# Substitutions in an antibody Fv modelled against a DUF7793 protein

The target is a DUF7793 domain-containing protein from Oceanospirillaceae.

Target sequence: MSIRDTDQLPKPITRLGDDGIVYHDLTDLSHLSVDLMRFLYGQRLRLTGKARRPVVMLAQHILTVDFEVQLFASHPQILESTEAVAIVGTSFMLRHLTSMFLSYHAPGYPVALFDEVGEAKEWVLGGVKSSIKPQA

Starting Fv, with heavy (HC) and light (LC) chains each numbered sequentially: VH: EVQLVQSGAEVKKPGSSVKVSCKASGGTSRNYVISWVRQAPGQGLEWMGVIVPTNFFTDYAQKFQGRVTITADESTSTAYMELSSLRSEDTAVYYCARQDVYDGRGEPVYWGQGTLVTVSS VL: NFMLTQPHSVSESPGKTVTISCTRSSGDITLPGVQWYQQRPGSAPTTVIYRNTNRPSGVPDRFSGSIDSSSNSASLTISGLKTEDEADYYCQSPDYYGISWVFGGGTKLTVL

Folding the sequences together gives this model.
């Protein structure tokens, strides 16, 4: 595991955990832009290629989100590499945008919002299978 | 500290292919990229493509798509760039460049010494 | 797809300070970070700045890097210029996906 405390490093940071989860650490950031989403996807390609992975986004301080993020998140290339996405954050705006996204864009992978990382990890590893089909 | 040693200079005829090797020593990160960059005489640096050796992901500049193939053999710490259908304008010095990543942060890029490829009839 | 634009050449006297700019045509320059390379004639490039502001071991502290978010640009500043600093300088940044590289056109620094 890391011998450095990632809380002191500039965000965003993307890493592959020992649990097989891709973590996007956005804890220093207040806005989720489509440019940031593209960057995070590239970091996944560097770590895991196009293999489908569970993803946890640490978005505790995200207050605003570009509307175009919904279009990016529903793109077929994201489905090809994504088993599920758990978002960790308490923002009222994030809850409403996530709910609207799920209602209108229905990505081909499960997305859920959580207050705590532990719940998010548990969900992406074991609680999500009813809404996703495995990809070849 | 990372050192990259490339294969020697080559002279090629138009229409043929060249394969340049790049052997790394000293790198320890499991998360790294190898890029290939060329420089024609008197010109700037031109990115050709990249490989992520641990998972074989590749991406190529559009200009070279279809002519370039980048591969890696992690057991020998060696990356390869093959350029086919050579033309005289492919005469250049070809560099490999490696960037290790620790904790999501890129380290300094290290460059190979360069390989001159001359395409002449 | 974006471009990094550098001046073609800059010149300055020994002991003075020079700044080489690198402007990104689209997308946030701060997110993927900027590297700076020095290339002397006949030699491979070497890294003088990485991740915007960091110097590799062995690079003199008279080399510094900075980012200006408002102009979407990066700068390499070389103070106390020495004749040995005469070289071509390239900025480089990965694309938004963080894997593909884009180089600036390069800047020839002349120390007069």
């Amino acid at each position: 595991m890391s011998i450095r405390d990632t809380d002191q490093l500039p965000k965003p940071i993307t890493r592959l955990g020992d649990d097989g989860i891709v973590y996007h650490d956005l804890t220093d950031l207040s806005h989720l832009s489509v440019d940031l989403m593209r960057f995070l996807y590239g970091q996944r390609l560097r770590l895991t290629g196009k293999a489908r992975r569970p993803v946890v986004m640490l978005a505790q301080h995200i207050l605003t989100v570009d509307f175009e993020v919904q279009l990016f998140a529903s793109h077929p290339q994201i489905l090809e590499s994504t088993e599920a996405v758990a978002i960790v954050g308490t923002s009222f705006m994030l809850r409403h945008l996530t709910s609207m996204f799920l209602s209108y864009h229905a990505p081909g992978y499960p997305v859920a919002l959580f207050d705590e990382v532990g719940e998010a990890k548990e969900w992406v590893l074991g609680g999500v299978k009813s809404s996703i089909k495995p990809q070849a | 500290e990372v050192q990259l040693v490339q294969s020697g200079a080559e002279v090629k005829k138009p229409g043929s292919s060249v394969k340049v090797s790049c052997k790394a020593s000293g790198g320890t990160s499991r998360n790294y990229v190898i890029s290939w960059v060329r420089q024609a005489p008197g010109q700037g640096l031109e990115w050709m493509g990249v490989i992520v050796p641990t998972n074989f992901f590749t991406d190529y500049a559009q200009k070279f798509q279809g002519r370039v193939t980048i591969t890696a053999d992690e057991s020998t710490s060696t990356a390869y760039m093959e350029l086919s259908s050579l033309r005289s304008e492919d005469t250049a010095v070809y560099y490999c460049a490696r960037q290790d990543v620790y904790d999501g942060r890129g380290e300094p890029v290290y460059w190979g010494q360069g390989t001159l490829v001359t395409v002449s009839s | 797809n974006f471009m990094l634009t550098q001046p073609h050449s800059v010149s300055e006297s020994p002991g003075k300070t020079v700044t080489i700019s690198c402007t990104r045509s689209s997308g946030d320059i701060t997110l993927p970070g900027v590297q700076w390379y020095q290339q002397r004639p006949g030699s491979a490039p070497t890294t003088v700045i990485y991740r915007n502001t960091n110097r590799p071991s062995g690079v003199p502290d008279r080399f510094s890097g900075s980012i200006d978010s408002s102009s979407n640009s990066a700068s390499l500043t070389i103070s106390g210029l020495k004749t040995e600093d005469e070289a071509d300088y390239y900025c480089q940044s990965p694309d938004y996906y963080g894997i593909s590289w884009v180089f600036g056109g390069g800047t020839k620094l002349t120390v007069l």

All structures, and all judgements of whether a substitution strengthens, weakens or preserves binding, are computed rather than measured.

## 1. HC V101->L + HC E107->D

In CDR-H3, HC V101 rests against target R46, while HC E107 grazes target R4. In a word, the predicted outcome is better, and this candidate becomes the working design. HC L101 still meets R46, HC D107 brushes target I3 and R4, and HC V33 loses its contact with R46. These small differences do not explain the gain.

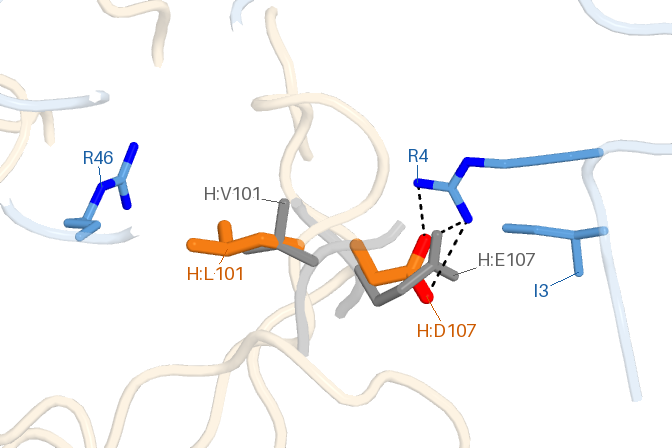
HC V101->L + HC E107->D with target I3, R4 and R46, showing old side chains in gray, new ones in orange and target residues in blue. Throughout, dashed lines are the polar contacts of just the one model drawn; only those that persist from model to model count as bonds in the text.

## 2. HC N31->Q + HC Y102->D

HC N31 in CDR-H1 lightly touches target R46 and L47, and HC Y102 in CDR-H3 lies against target R4. The pair is predicted to make the Fv bind worse and is set aside. No reliable pose emerges. Removing an aromatic ring from beside an arginine may be costly, but the two effects cannot be separated.

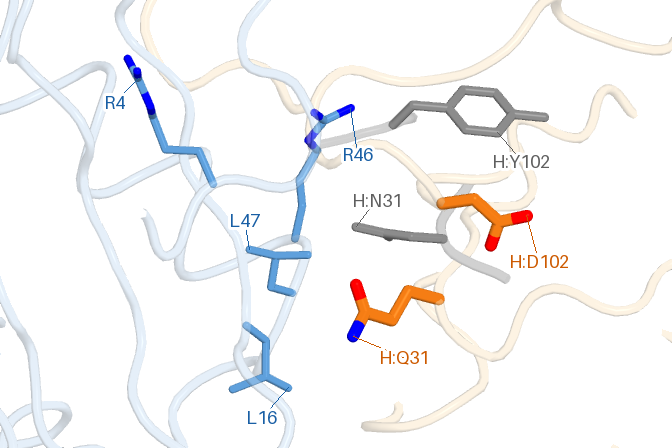
HC N31->Q + HC Y102->D with target R4, L16, R46 and L47.

## 3. HC T28->Y + HC R105->D

HC T28 in CDR-H1 has no consistent target partner, whereas HC R105 in CDR-H3 leans on target L9 and P10. This candidate is expected to underperform the working design, which stands. Its placement is uncertain. One possibility is that a short, charged aspartate cannot cover this nonpolar patch as the long arginine does.

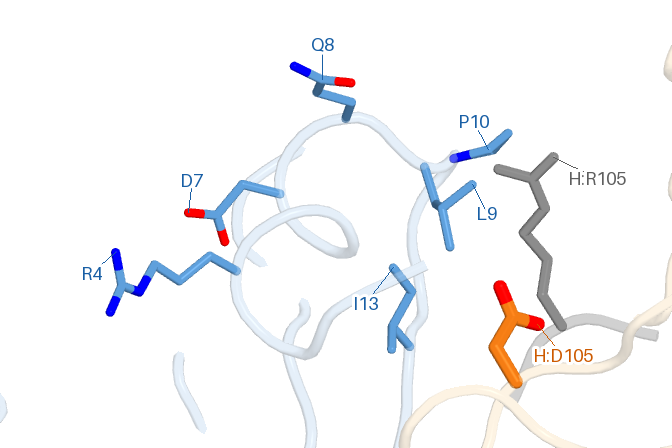
HC R105->D with target residues including L9, P10 and I13.

## 4. HC D103->Y + LC Y97->F

HC D103 in CDR-H3 skims the target strand at I13, T14 and R15. LC Y97 in CDR-L3 sits against target F72 and the helical residues R38 and Y41. The prediction is, in short, far worse, and the pair is dropped. Without a dependable model of the complex, added bulk near the strand and loss of the LC tyrosine hydroxyl both remain plausible causes.

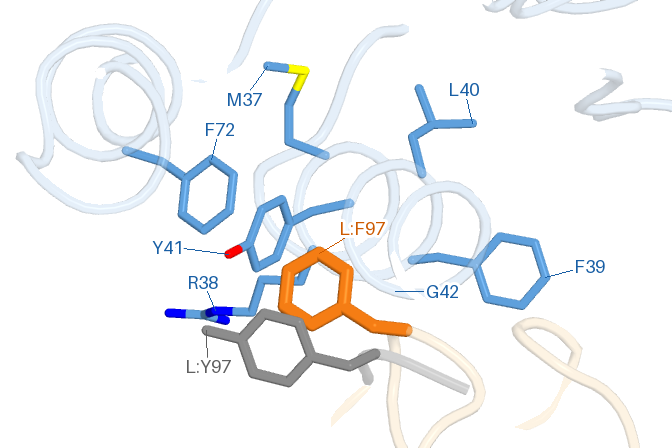
LC Y97->F, overlaid on the earlier design's pose, with target residues including R38, Y41 and F72.

## 5. HC G106->E

HC G106 in CDR-H3 makes no lasting contact with the target. The substitution improves predicted binding and enters the working design. HC E106 lies against target R46 and forms a salt bridge with it, although LC I99 loses contact with target L45. The likely benefit is that a carboxylate now complements the arginine's positive charge from a position that previously had no side chain.

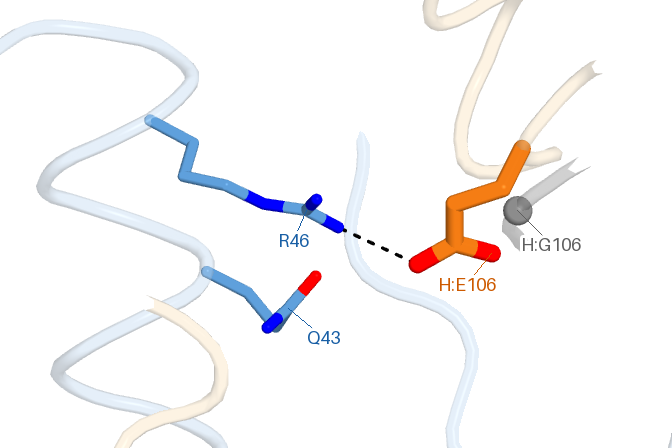
HC G106->E with target Q43 and R46.

## 6. HC D103->T + LC Y97->E

HC D103 borders target I13, T14 and R15, and LC Y97 contacts target R38, Y41 and F72. The candidate is computed to fall far short of the working design and is not kept. Its binding geometry is unresolved. Glutamate might seem a natural partner for R38, but it gives up a broad aromatic surface, and the threonine may impose its own cost.

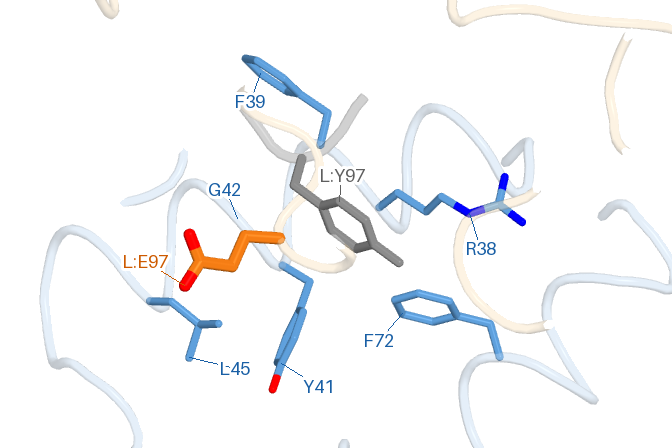
LC Y97->E with target residues including R38, Y41 and F72.

## 7. HC V52->L + HC D103->T

HC V52 in CDR-H2 touches target R46, while HC D103 only just reaches the target strand. The computed verdict is much worse, so the working design stands. HC L52 retains the R46 contact and HC T103 settles against target R15, but LC P32 and LC I99 lose target F39 and G42, respectively. Either substitution may disturb how the light chain seats on the helix.

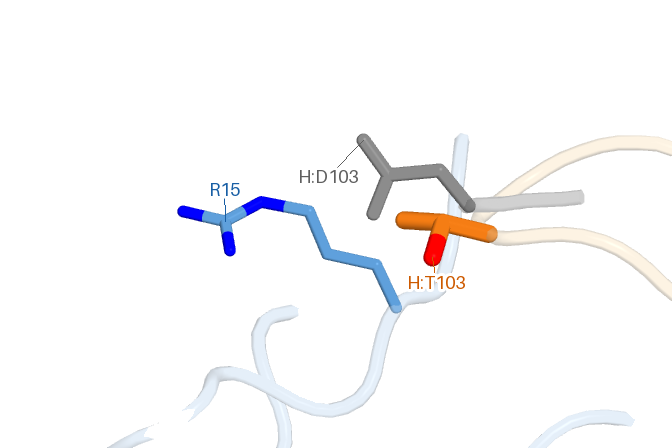
HC D103->T with target R15.

## 8. LC P32->N + LC Y97->F

LC P32 in CDR-L1 rests on target F39, and LC Y97 on target R38, Y41 and F72. Together the substitutions make predicted binding far weaker, and neither is retained. The Fv cannot be placed with confidence. LC Y97->F has now appeared in two poorly ranked pairs, suggesting a role for the hydroxyl, though a polar asparagine beside F39 could also be responsible.

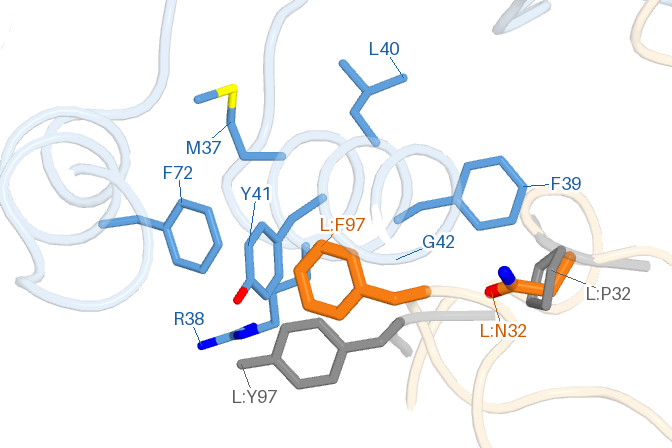
LC P32->N + LC Y97->F, overlaid on the earlier design's pose, with target residues including R38, F39, Y41 and F72.

## 9. HC V52->N + HC F56->G

Within CDR-H2, HC V52 contacts target R46 and HC F56 has no stable target contact. This candidate is predicted to outbind the working design and replaces it. HC N52 hydrogen bonds to the target backbone at R46, HC N31 gains such a bond at L47, and HC N55 gains them at both. HC N55 no longer rests on target G49, nor HC E106 on R46, and LC Y96 loses its backbone hydrogen bond with target F39.

An amide can satisfy backbone polar groups as valine cannot, and glycine may help the loop adjust. Neither substitution can be credited alone.

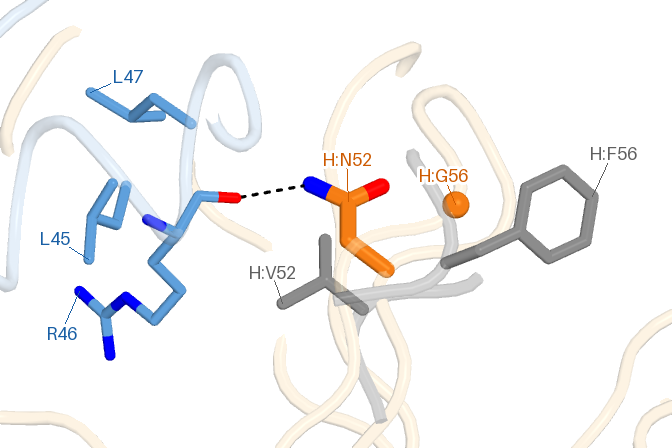
HC V52->N + HC F56->G with target L45, R46 and L47.

## 10. HC N52->F

HC N52 hydrogen bonds to the backbone of target R46. Put briefly, the prediction is far worse, and asparagine stays. HC F52 presses against R46 without that bond, and the pose shifts. HC N31 loses its bond to target L47, while HC V33 and HC F57 lose contact with R46 and LC I99 gains it. The site appears to favor a compact polar group over hydrophobic bulk, consistent with the leucine candidate.

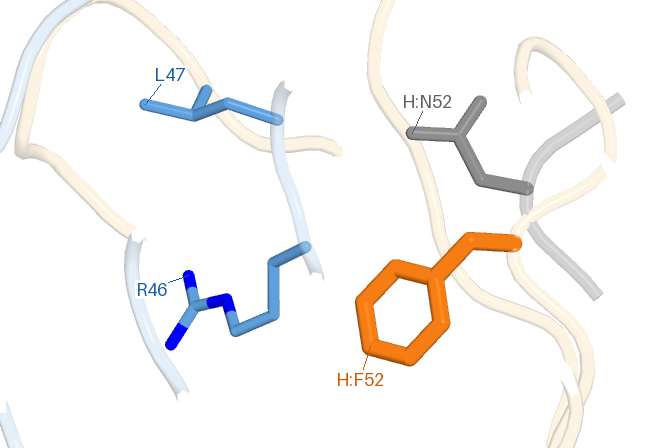
HC N52->F with target R46 and L47.

## 11. LC P32->I

LC P32 lies against the ring of target F39. Isoleucine leaves predicted binding about the same and is not adopted. LC I32 keeps the F39 contact, LC L31 loses it, and LC R51 reaches target L9. One nonpolar side chain seems able to stand in for another here.

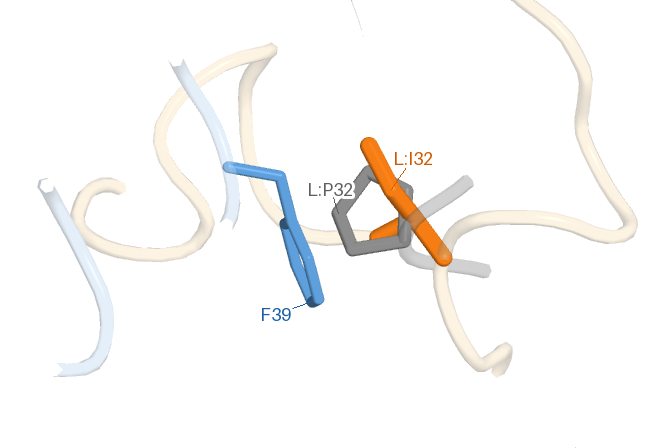
LC P32->I with target F39.

## 12. LC P32->V

The same proline beside target F39 now becomes valine. The candidate roughly matches the working design in predicted binding, so proline remains. LC V32 also contacts F39, and LC L31 adds a contact with target D35. Modest aliphatic surface, rather than the proline ring specifically, is probably sufficient.

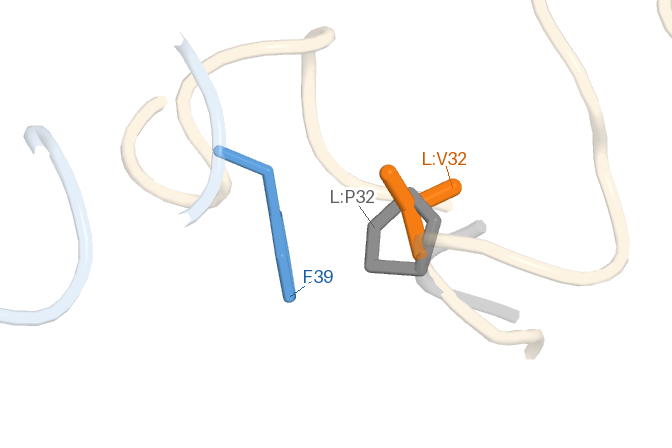
LC P32->V with target F39.

## 13. HC F57->N + LC Y97->L

HC F57 in CDR-H2 covers target L45 and R46. LC Y97 lies along target R38, Y41 and G42, and its backbone hydrogen bonds to target Q43. In sum, the modelled result is far worse, and the pair is discarded. No trustworthy pose is available. Removing both aromatic rings plausibly leaves the target helix poorly covered, though their separate contributions are unknown.

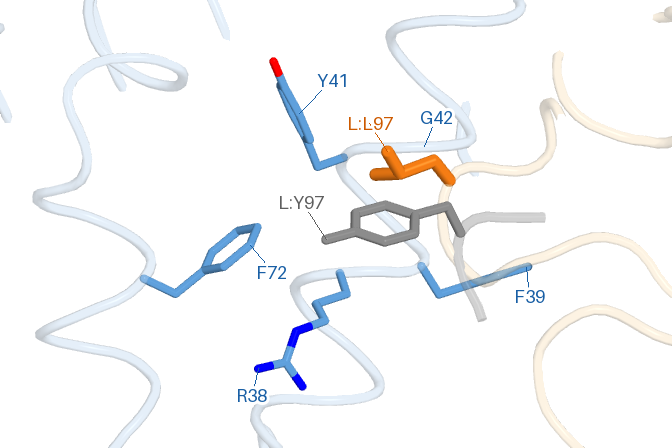
LC Y97->L with target R38, F39, Y41, G42 and F72.

## 14. HC G104->Y + LC Y96->F

HC G104 in CDR-H3 grazes target I13, T14 and R15, and LC Y96 in CDR-L3 grazes target D35, R38 and F39. The pair weakens predicted binding and is not carried forward. HC Y104 reaches target M1, T6 and L9, while LC F96 keeps the same faint contacts. HC Q99 gains a hydrogen bond to target R46 and LC I99 comes against it, but HC V33 loses R46 and HC R105 loses L9. The new ring may displace a useful neighbor, although the contacts do not settle the cause.

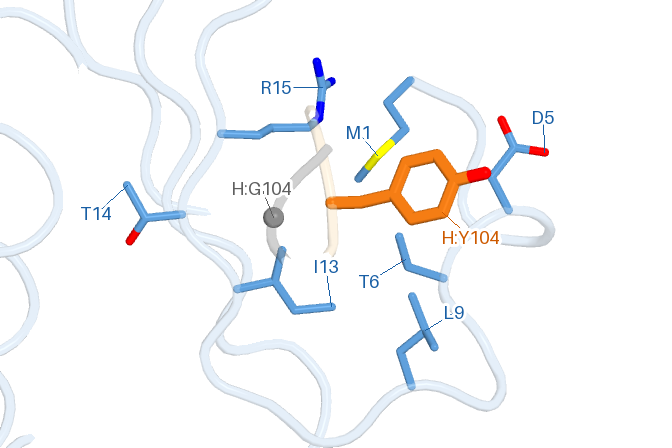
HC G104->Y with target residues including M1, T6, L9 and I13.

## 15. HC L101->F + LC P32->I

HC L101 contacts target R46 and L47, and LC P32 contacts target F39. The candidate is predicted to trail the working design, which is retained. HC F101 keeps only R46, and HC N31 loses its bond to L47. LC I32 meets F39 while LC L31 again loses it. Because LC P32->I alone is about neutral, phenylalanine is the likelier cause, perhaps by crowding the end of the helix.

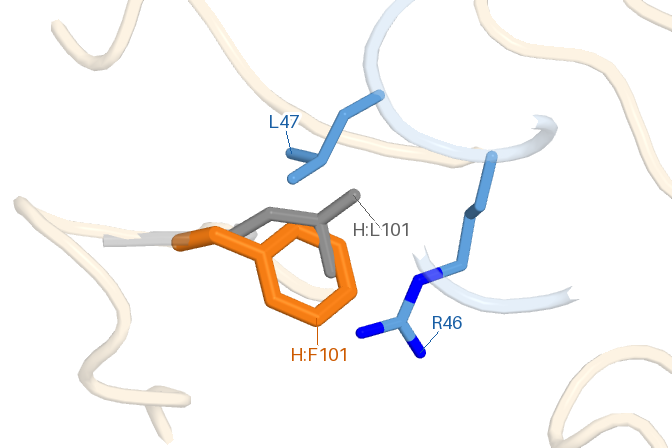
HC L101->F with target R46 and L47.

## 16. HC V33->E + HC R105->I

HC V33 in CDR-H1 touches target R46, and HC R105 touches target L9. The one-word summary of the prediction is better, and both substitutions join the working design. HC E33 keeps the R46 contact and adds a salt bridge, while HC I105 nestles among target T6, L9 and I13. LC I99 gains R46 as HC L101 loses target R46 and L47. Charge pairing and a better nonpolar fit may both contribute, but neither is tested alone.

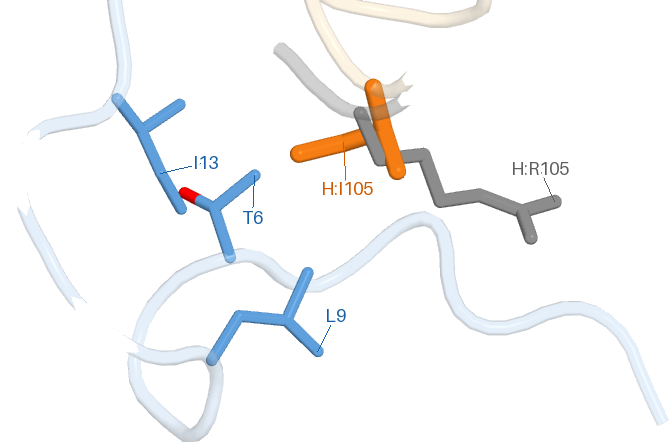
HC R105->I with target T6, L9 and I13.

## 17. HC E33->T + LC G98->A

HC E33 forms a salt bridge with target R46, and the backbone of LC G98 in CDR-L3 hydrogen bonds to target Q43. The pair is expected to make binding far worse, leaving the working design unchanged. HC T33 still touches R46 but cannot pair with its charge. LC A98 has no persistent contact, LC Y97 also loses its bond to Q43, and HC I105 loses target T6. New packing of HC L101 and HC E106 against R46 apparently cannot offset the missing polar interactions.

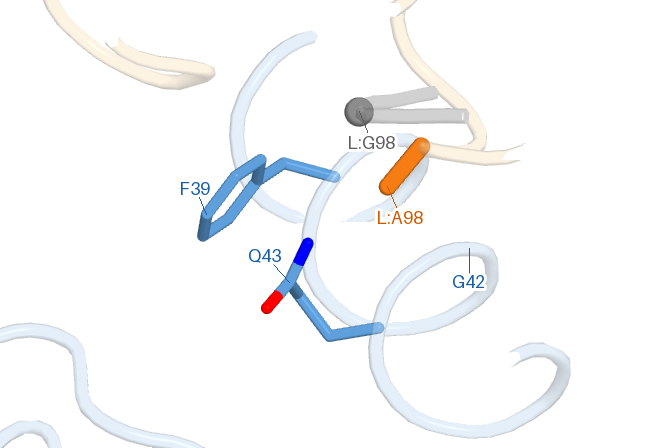
LC G98->A with target F39, G42 and Q43.

## The resulting design and the target's preferences

The best design of the series carries HC V33->E + HC V52->N + HC F56->G + HC V101->L + HC R105->I + HC G106->E + HC E107->D. It is predicted to bind far better than the starting Fv, with a confidently modelled interface.

Final sequence: VH: EVQLVQSGAEVKKPGSSVKVSCKASGGTSRNYEISWVRQAPGQGLEWMGVINPTNGFTDYAQKFQGRVTITADESTSTAYMELSSLRSEDTAVYYCARQDLYDGIEDPVYWGQGTLVTVSS VL: NFMLTQPHSVSESPGKTVTISCTRSSGDITLPGVQWYQQRPGSAPTTVIYRNTNRPSGVPDRFSGSIDSSSNSASLTISGLKTEDEADYYCQSPDYYGISWVFGGGTKLTVL

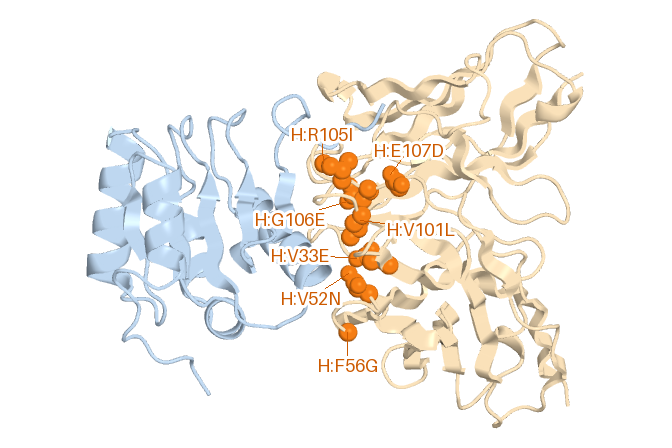
The final complex, with the target in pale blue, the binder in pale orange and side chains that differ from the start as orange spheres.

The predictions favor a binder organized around target R46. Glutamates at HC 33 and HC 106 pair with its charge, although only the latter is tested in isolation. Asparagines at HC 31, HC 52 and HC 55 hydrogen bond to the target backbone across R46 and L47, and an aromatic ring at HC 57 covers L45 and R46. Toward the target's N terminus, the favored design places an aliphatic residue at HC 105 against T6, L9 and I13, and a tyrosine at HC 102 against R4.

On the light chain, the predictions favor keeping LC Y97 and LC G98, whose backbones engage target Q43. Nonpolar LC L31 covers target P12, L36 and F39, and LC I99 covers target G42 and R46. LC 32 accepts proline, valine or isoleucine about equally.

The clearest things to avoid are phenylalanine at HC 52 and, probably, at HC 101. Every candidate replacing LC Y97 or HC D103 also ranks far worse, always alongside a second substitution, so the predictions favor preserving both without establishing the cost of changing either alone.